Engineer: The target is the hydrogenase maturation nickel metallochaperone HypA from Hyphomicrobiales: MHEASIAMSILRIAVTAMEDQHDAEVDLIRISIGKLKAIEPELLVHSFSALSKGTVCEKARLDYREIPVTVRCRSCEAISEIQRFRFHCAECRGTDLEILTGRELRVEKILAMPVQTRGLSKHVCGSC

The starting minibinder is: GLLEINITQDFDPDGEGPSHVFIRIRVDRRDESAERMARRLVRVFKELFGAETVEVVIEEFDAEQ

A model of the two together, with the target as the first chain:
Amino acid sequence: MHEASIAMSILRIAVTAMEDQHDAEVDLIRISIGKLKAIEPELLVHSFSALSKGTVCEKARLDYREIPVTVRCRSCEAISEIQRFRFHCAECRGTDLEILTGRELRVEKILAMPVQTRGLSKHVCGSC
Amino acid sequence: GLLEINITQDFDPDGEGPSHVFIRIRVDRRDESAERMARRLVRVFKELFGAETVEVVIEEFDAEQ
Repeated sequence: MHEASIAMSILRIAVTAMEDQHDAEVDLIRISIGKLKAIEPELLVHSFSALSKGTVCEKARLDYREIPVTVRCRSCEAISEIQRFRFHCAECRGTDLEILTGRELRVEKILAMPVQTRGLSKHVCGSC
Repeated sequence: GLLEINITQDFDPDGEGPSHVFIRIRVDRRDESAERMARRLVRVFKELFGAETVEVVIEEFDAEQ
């Protein structure tokens, strides 16, 4: 899983959504990424910034959230969060686990703002 | 105007990508531009992410949202 490839996918979603929105630009993109994806957040943000130049996302802030790894033990049905990638059941110490969360890559929110307030063909009126 | 897109995905843990995607588009005024955006988003999730179904709802902001 390469950070630049992920950044391009995120950018493609946002640019496609905004394709005919000529008076707007993207302000925020919120994403959630599972710990099992092993993404370096700083590299992802850097890659997105570089790829977004010249697009409606050029000034967008990329807001990253991490999703923990949770599992269900197939032997005893306990649900637990995996710490430090130690894959064993906290209750029975078994290793036959079903991963419930931690593999996600999701775009959760895209917020776009107008570049200028729509109005009659007037100049900026000072403070308003 | 202000535009907010919220996306919820049911994700297959085994990595085949989402099977169902739900998208909420919130705009200042619902119009044909919002409808075109919805169709583009359906296309990208089906083509880029391999989603089986994509559901989109378009809503207006309740002022100051």

Analyst: All structures and effects on binding here are computed by a model, not measured in a laboratory.

Engineer: What does D14Q do, in a binder loop?

Analyst: Predicted binding is essentially unchanged. Neither Asp14 nor Gln14 keeps a steady contact with the target, so the charge seems to matter little. The starting design remains the current lead.

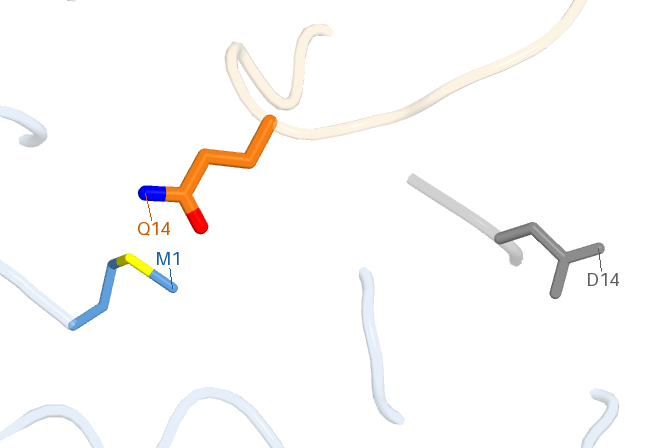
D14Q near target Met1, with the old binder laid onto the new pose, the old side chain gray, the new one orange and target residues blue. In every panel, a dashed line is a polar contact in that particular model; the text counts only contacts that most of the models share.

Engineer: How about E4G, F11Y and F45Y together?

Analyst: Predicted binding is greatly reduced. Binder Glu4 loses its salt bridge to target Lys109, and glycine may loosen the binder's first strand. The new Tyr11 hydrogen bonds to the backbone of target Leu105, while Tyr45 keeps phenylalanine's contact with target Ile13. The pose shifts and binder Leu2 and Leu3 lose packing, but no single edit can be blamed.

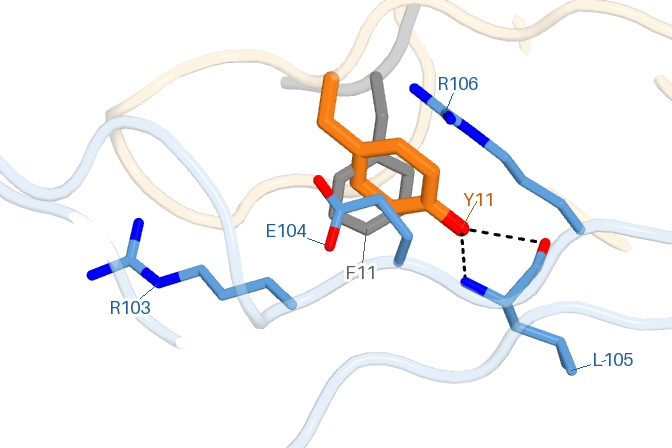
F11Y with target Arg103, Glu104, Leu105 and Arg106.

Engineer: And L2R, near the binder's N-terminus?

Analyst: It leaves predicted binding about unchanged. Leucine lies against target Leu111 and Met113, whereas arginine keeps only Met113. This loop position appears to tolerate a charge, but the edit is not kept.

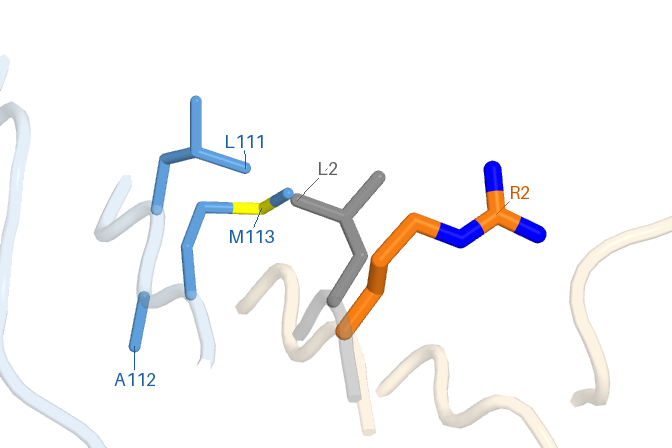
L2R with target Leu111, Ala112 and Met113.

Engineer: What happens with I5W, in the first strand?

Analyst: Predicted binding is sharply reduced. The backbone hydrogen bond to target Ile110 survives, and tryptophan adds packing on target Ile13, Ala14, Ala17 and Ile110. However, binder Arg40 loses its salt bridge to target Glu19. The large ring may crowd the space between the target's helix and strand, so more contact need not mean a better fit.

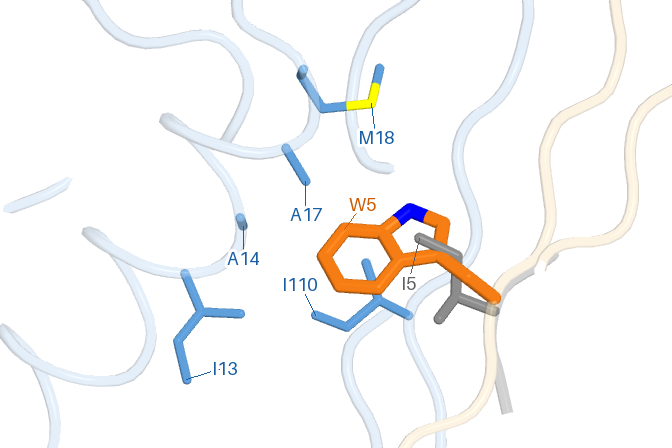
I5W with target Ile13, Ala14, Ala17, Met18 and Ile110.

Engineer: What about I7K, Q9F and R40S?

Analyst: This mutant's predicted binding is greatly reduced. Binder Lys7 keeps the backbone bond to target Glu108 but loses isoleucine's packing on Val107. On the binder's helix, Arg40 grips the backbone of target Thr16 and Ala17 and forms salt bridges with Glu19 and Asp20; serine manages only a hydrogen bond to Glu19. Those losses plausibly outweigh binder Phe9's new packing on target Ile13 and Val107.

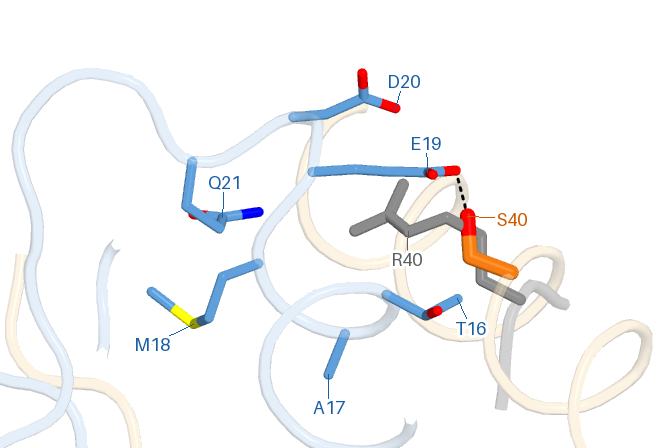
R40S with target Thr16, Ala17, Glu19 and Asp20.

Engineer: Suppose we combine I5M, Q9L and D14Q.

Analyst: Predicted binding is reduced. Binder Met5 adds packing on target Ala17 and Ile110, while Leu9, like the glutamine before it, only grazes the target. D14Q is neutral alone, which points toward the other edits, though the contacts do not explain the decline.

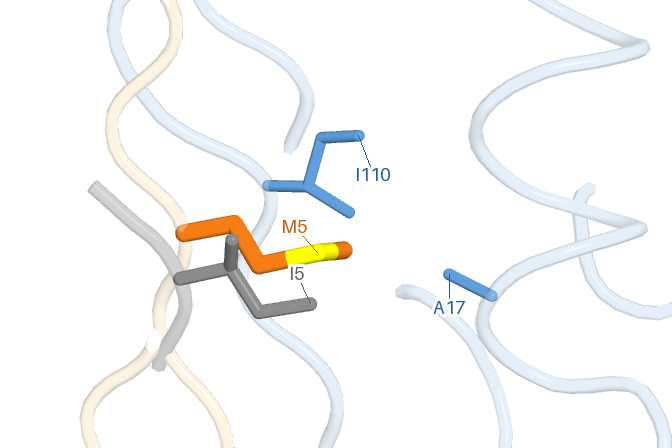
I5M with target Ala17 and Ile110.

Engineer: What does L3I do, in the same strand?

Analyst: Predicted binding is improved, and this mutant becomes the current lead. Both residues touch target Met18 and bond to the backbone of Ala112, but isoleucine trades packing on Ala112 for Gln21. Its branching near the backbone favors strands, which may help. The gain comes even though binder Arg40 loses its salt bridge to target Glu19.

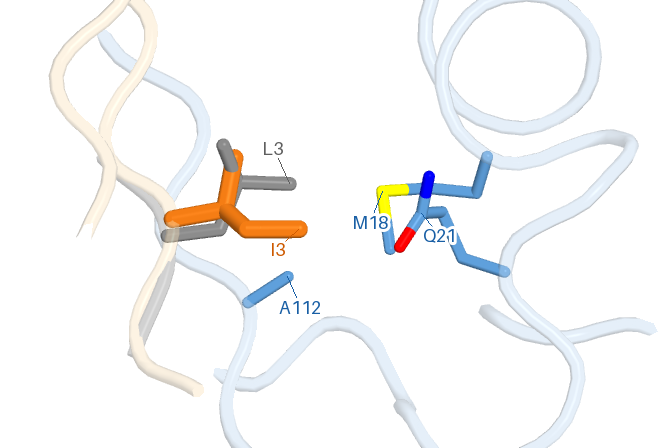
L3I with target Met18, Gln21 and Ala112.

Engineer: And P13D, in the binder's loop?

Analyst: Predicted binding stays about unchanged. Proline only brushes target Arg103, and aspartate finds no steady partner, so the current lead stands.

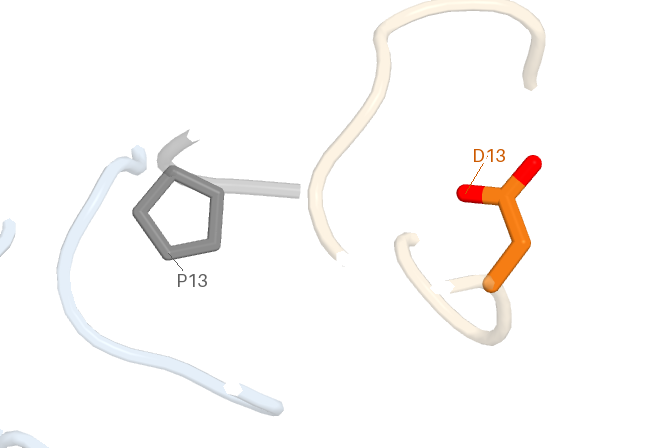
P13D, with the old binder laid onto the new pose and no target residue close enough to draw.

Engineer: How do Q9M, F11Y and D14E fare?

Analyst: Together they reduce predicted binding. Binder Met9 packs on target Leu105, but Tyr11 hardly reaches the target and Glu14 has no steady contact. Binder Ile7 switches its backbone bond from target Glu108 to Val107, and binder Ile5 loses packing on target Ile110. That altered strand pairing may be the cost.

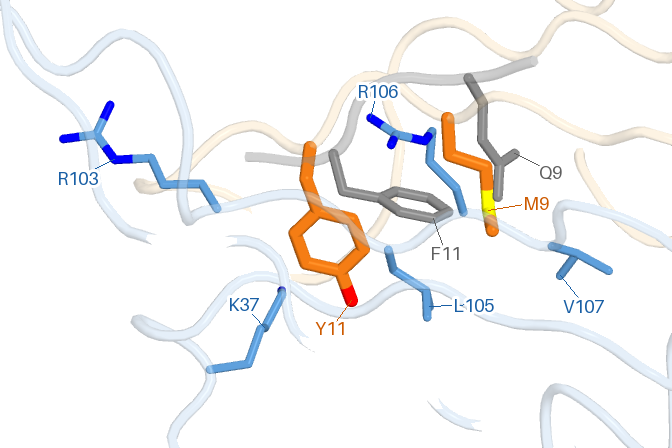
Q9M and F11Y with target Lys37, Arg103, Leu105, Arg106 and Val107.

Engineer: What about R40K?

Analyst: Predicted binding is roughly unchanged. Lysine gives up arginine's bonds to the backbone of target Thr16 and Ala17, but forms salt bridges with both Glu19 and Asp20. Either long, positive side chain seems to suit this acidic loop. Arginine stays in the current lead.

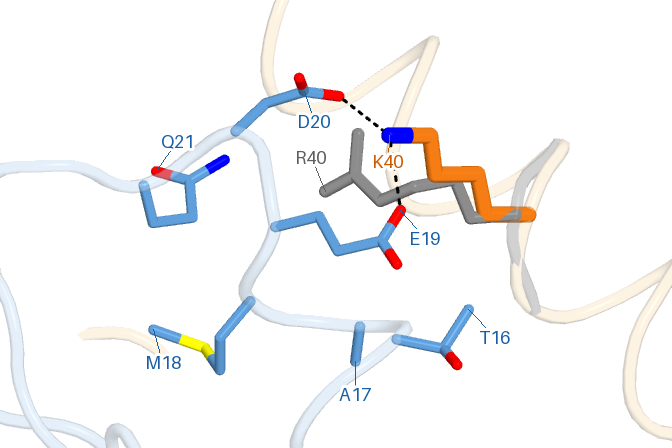
R40K with target Thr16, Ala17, Glu19 and Asp20.

Engineer: And I3T, I7G and R36K?

Analyst: Here predicted binding is reduced. Binder Thr3 loses packing on target Met18 and Gln21, Gly7 loses both packing on target Val107 and the backbone bond to Glu108, and Lys36 lacks arginine's salt bridge to target Asp20. Binder Phe11 gains contacts with the target's helix, apparently too little to compensate.

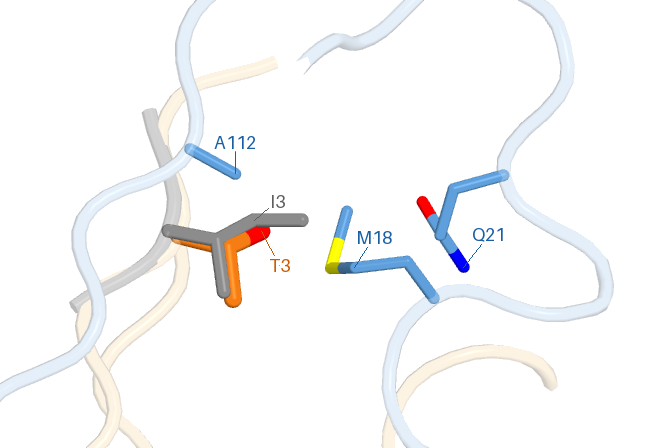
I3T with target Met18, Gln21 and Ala112.

Engineer: What does F11Y do by itself?

Analyst: It improves predicted binding and joins the current lead. Phenylalanine only skims target Leu105, whereas tyrosine, with its added hydroxyl, hydrogen bonds to that residue's backbone and rests on Glu104. Binder Gln9 also gains a bond to the backbone of target Val107. The earlier losses with F11Y probably reflect the accompanying edits or their combination.

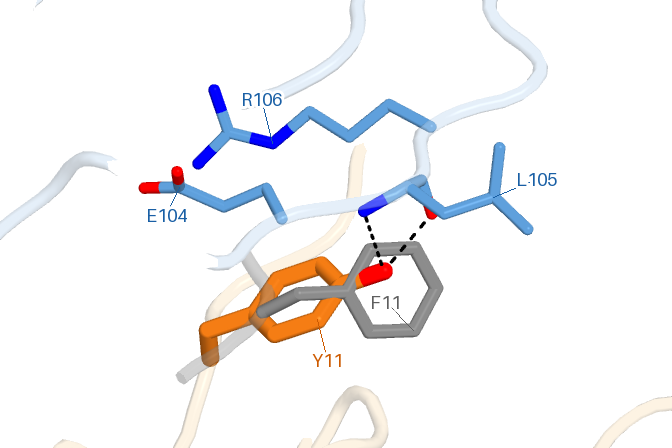
F11Y with target Glu104, Leu105 and Arg106, the old binder laid onto the new pose.

Engineer: How about M37F, on the binder's helix?

Analyst: Predicted binding is greatly reduced, and the model cannot place the binder with confidence. Methionine fits against target Ala17 and Gln21. A rigid ring may not fit where that flexible chain does, though no reliable structure confirms it.

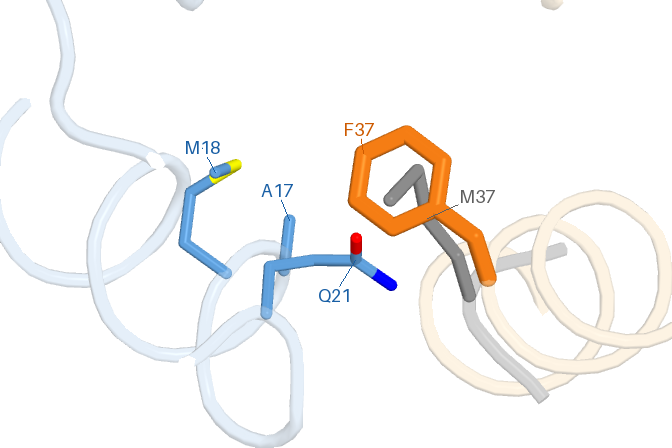
M37F with target Ala17, Met18 and Gln21.

Engineer: And S33K, one turn earlier?

Analyst: Predicted binding is heavily reduced. Serine hydrogen bonds to target Gln21, while lysine makes no steady contact. A small polar residue seems to suit this spot, although one lost bond may not explain so large a drop.

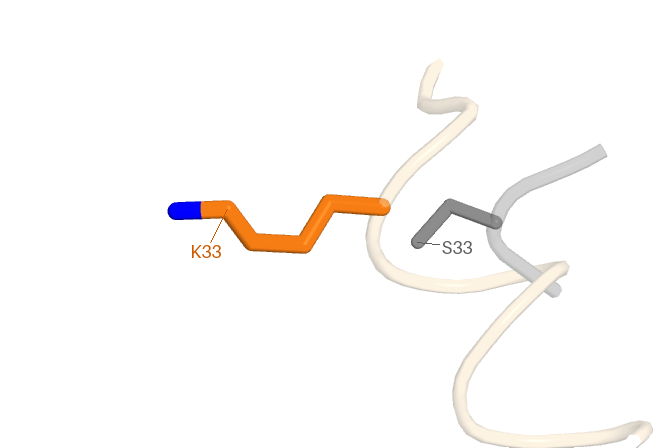
S33K, with the old binder laid onto the new pose and no target residue close enough to draw.

Engineer: What comes of I3K, L48F and F49L?

Analyst: The mutant shows greatly reduced predicted binding. Binder Lys3 loses packing on target Met18 and Gln21, and binder Glu4 loses its salt bridge to target Lys109. On the binder's helix, Phe48 still touches target Arg12, while Leu49 keeps target Ile13 but loses Ser9. Thinner packing in both regions is a plausible cause.

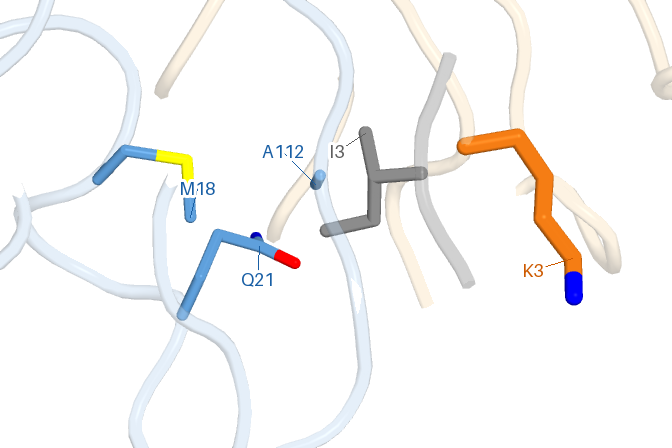
I3K with target Met18, Gln21 and Ala112.

Engineer: What about I7E, M37A and R40F?

Analyst: Predicted binding is greatly reduced, with no trustworthy pose. The edits put a charge where binder Ile7 meets target Val107, shorten the side chain facing target Ala17 and Gln21, and remove a positive partner of target Asp20. Any of these could contribute.

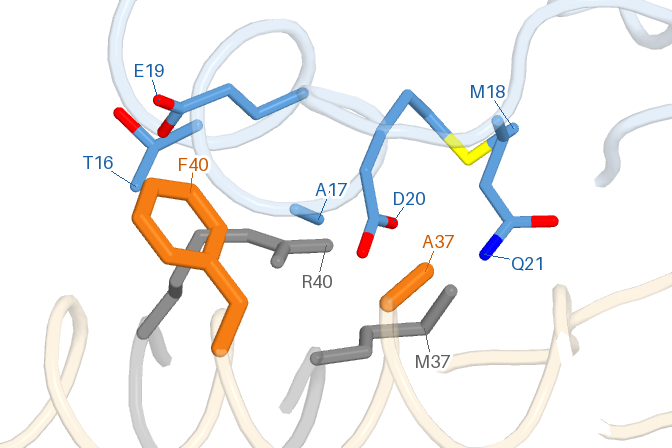
R40F and M37A with target Ala17, Glu19, Asp20 and Gln21, the mutant laid onto the earlier design's pose.

Engineer: And L2V?

Analyst: Predicted binding is about unchanged, so the edit is left out. Valine touches target Met113 in place of leucine's contact with Leu111, again suggesting a tolerant position.

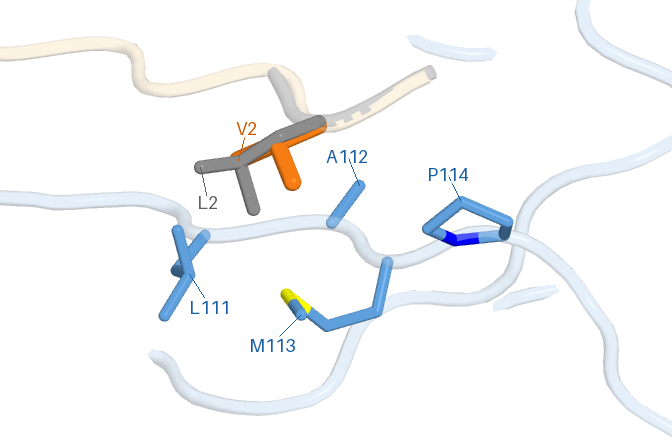
L2V with target Leu111, Ala112, Met113 and Pro114.

Engineer: How do L2R, N6D and Q9M fare together?

Analyst: Predicted binding is improved, and all three enter the current lead. Binder Asp6 forms a salt bridge with target Lys109, which asparagine only grazes. Binder Met9 keeps the backbone bond to target Arg106 and trades a hydrogen bond to Val107 for packing against it. Binder Arg2 moves from target Leu111 to Met113, and Arg40 regains target Glu19. L2R alone is neutral on the starting design, so the other two are likelier contributors, but neither is isolated.

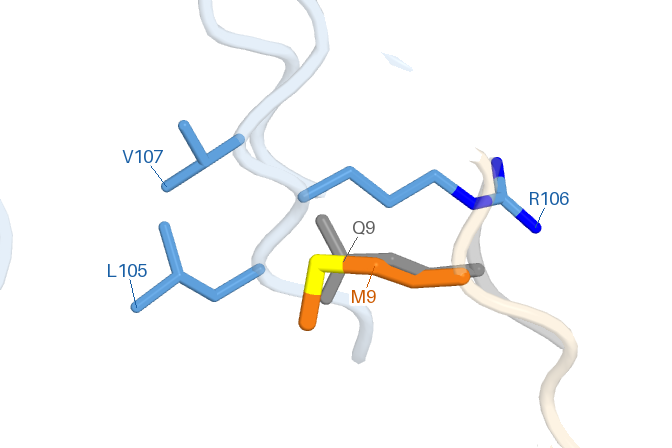
Q9M with target Leu105, Arg106 and Val107.

Engineer: What about E4P, I7K and F45Y?

Analyst: Predicted binding is greatly reduced, and no reliable pose emerges. Proline removes binder Glu4's salt bridge to target Lys109 and tends to disrupt strands. Lysine brings a charge beside target Val107, and tyrosine a hydroxyl near target Ile13. Their separate effects are unknown.

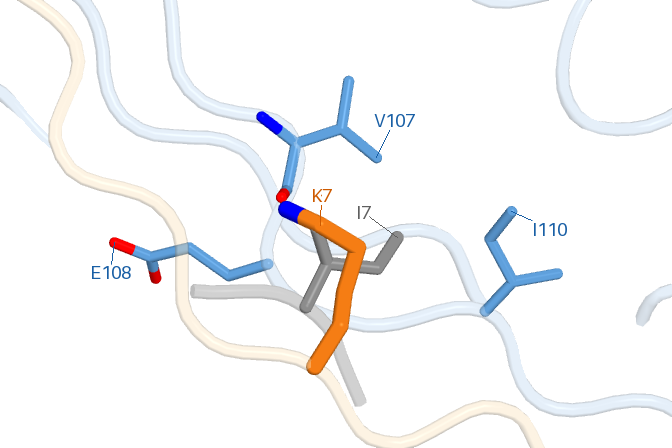
I7K with target Val107, Glu108 and Ile110, the mutant laid onto the earlier design's pose.

Engineer: Which design is best overall?

Analyst: The current lead, whose predicted binding is greatly improved over the start, with a confidently modelled interface. It carries L2R, L3I, N6D, Q9M and F11Y: GRIEIDITMDYDPDGEGPSHVFIRIRVDRRDESAERMARRLVRVFKELFGAETVEVVIEEFDAEQ

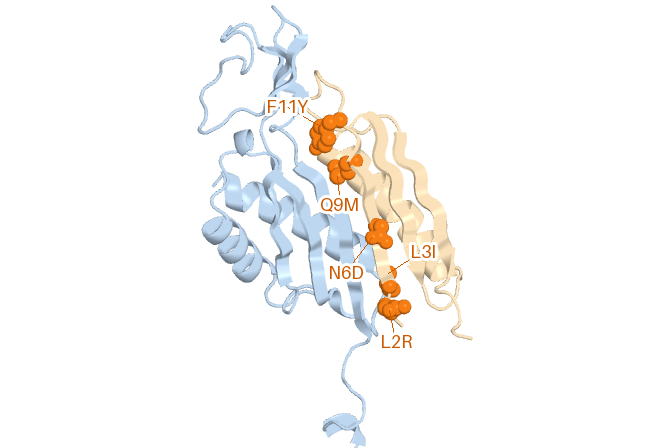
The final complex, with the target pale blue, the binder pale orange and side chains that differ from the start as orange spheres.

Engineer: What does this target want from a binder?

Analyst: The predictions favor a strand that pairs with the target's strand from Arg106 to Ala112 through backbone bonds at binder positions 3, 5, 7 and 9. They favor isoleucine at 3, 5 and 7, and tyrosine at 11 to bond with target Leu105. Acidic residues at 4 and 6 face target Lys109, and methionine at 9 covers target Val107, though these are tested only in combinations.

On the binder's helix, they favor small, polar Ser33 by target Gln21, flexible Met37 against target Ala17, and positive residues at 36 and 40 by target Glu19 and Asp20. Hydrophobic residues at binder positions 41, 44, 45, 48 and 49 cover the target's helix around Ile13. Binder positions 2, 13 and 14 tolerate the changes tried.

The predictions argue against tryptophan at binder position 5, phenylalanine at 37 and lysine at 33. Less certainly, since the evidence comes from combined edits, they also disfavor glycine or proline in the pairing strand, charges at 3 or 7, tyrosine at 45 and loss of the positive charge at 40.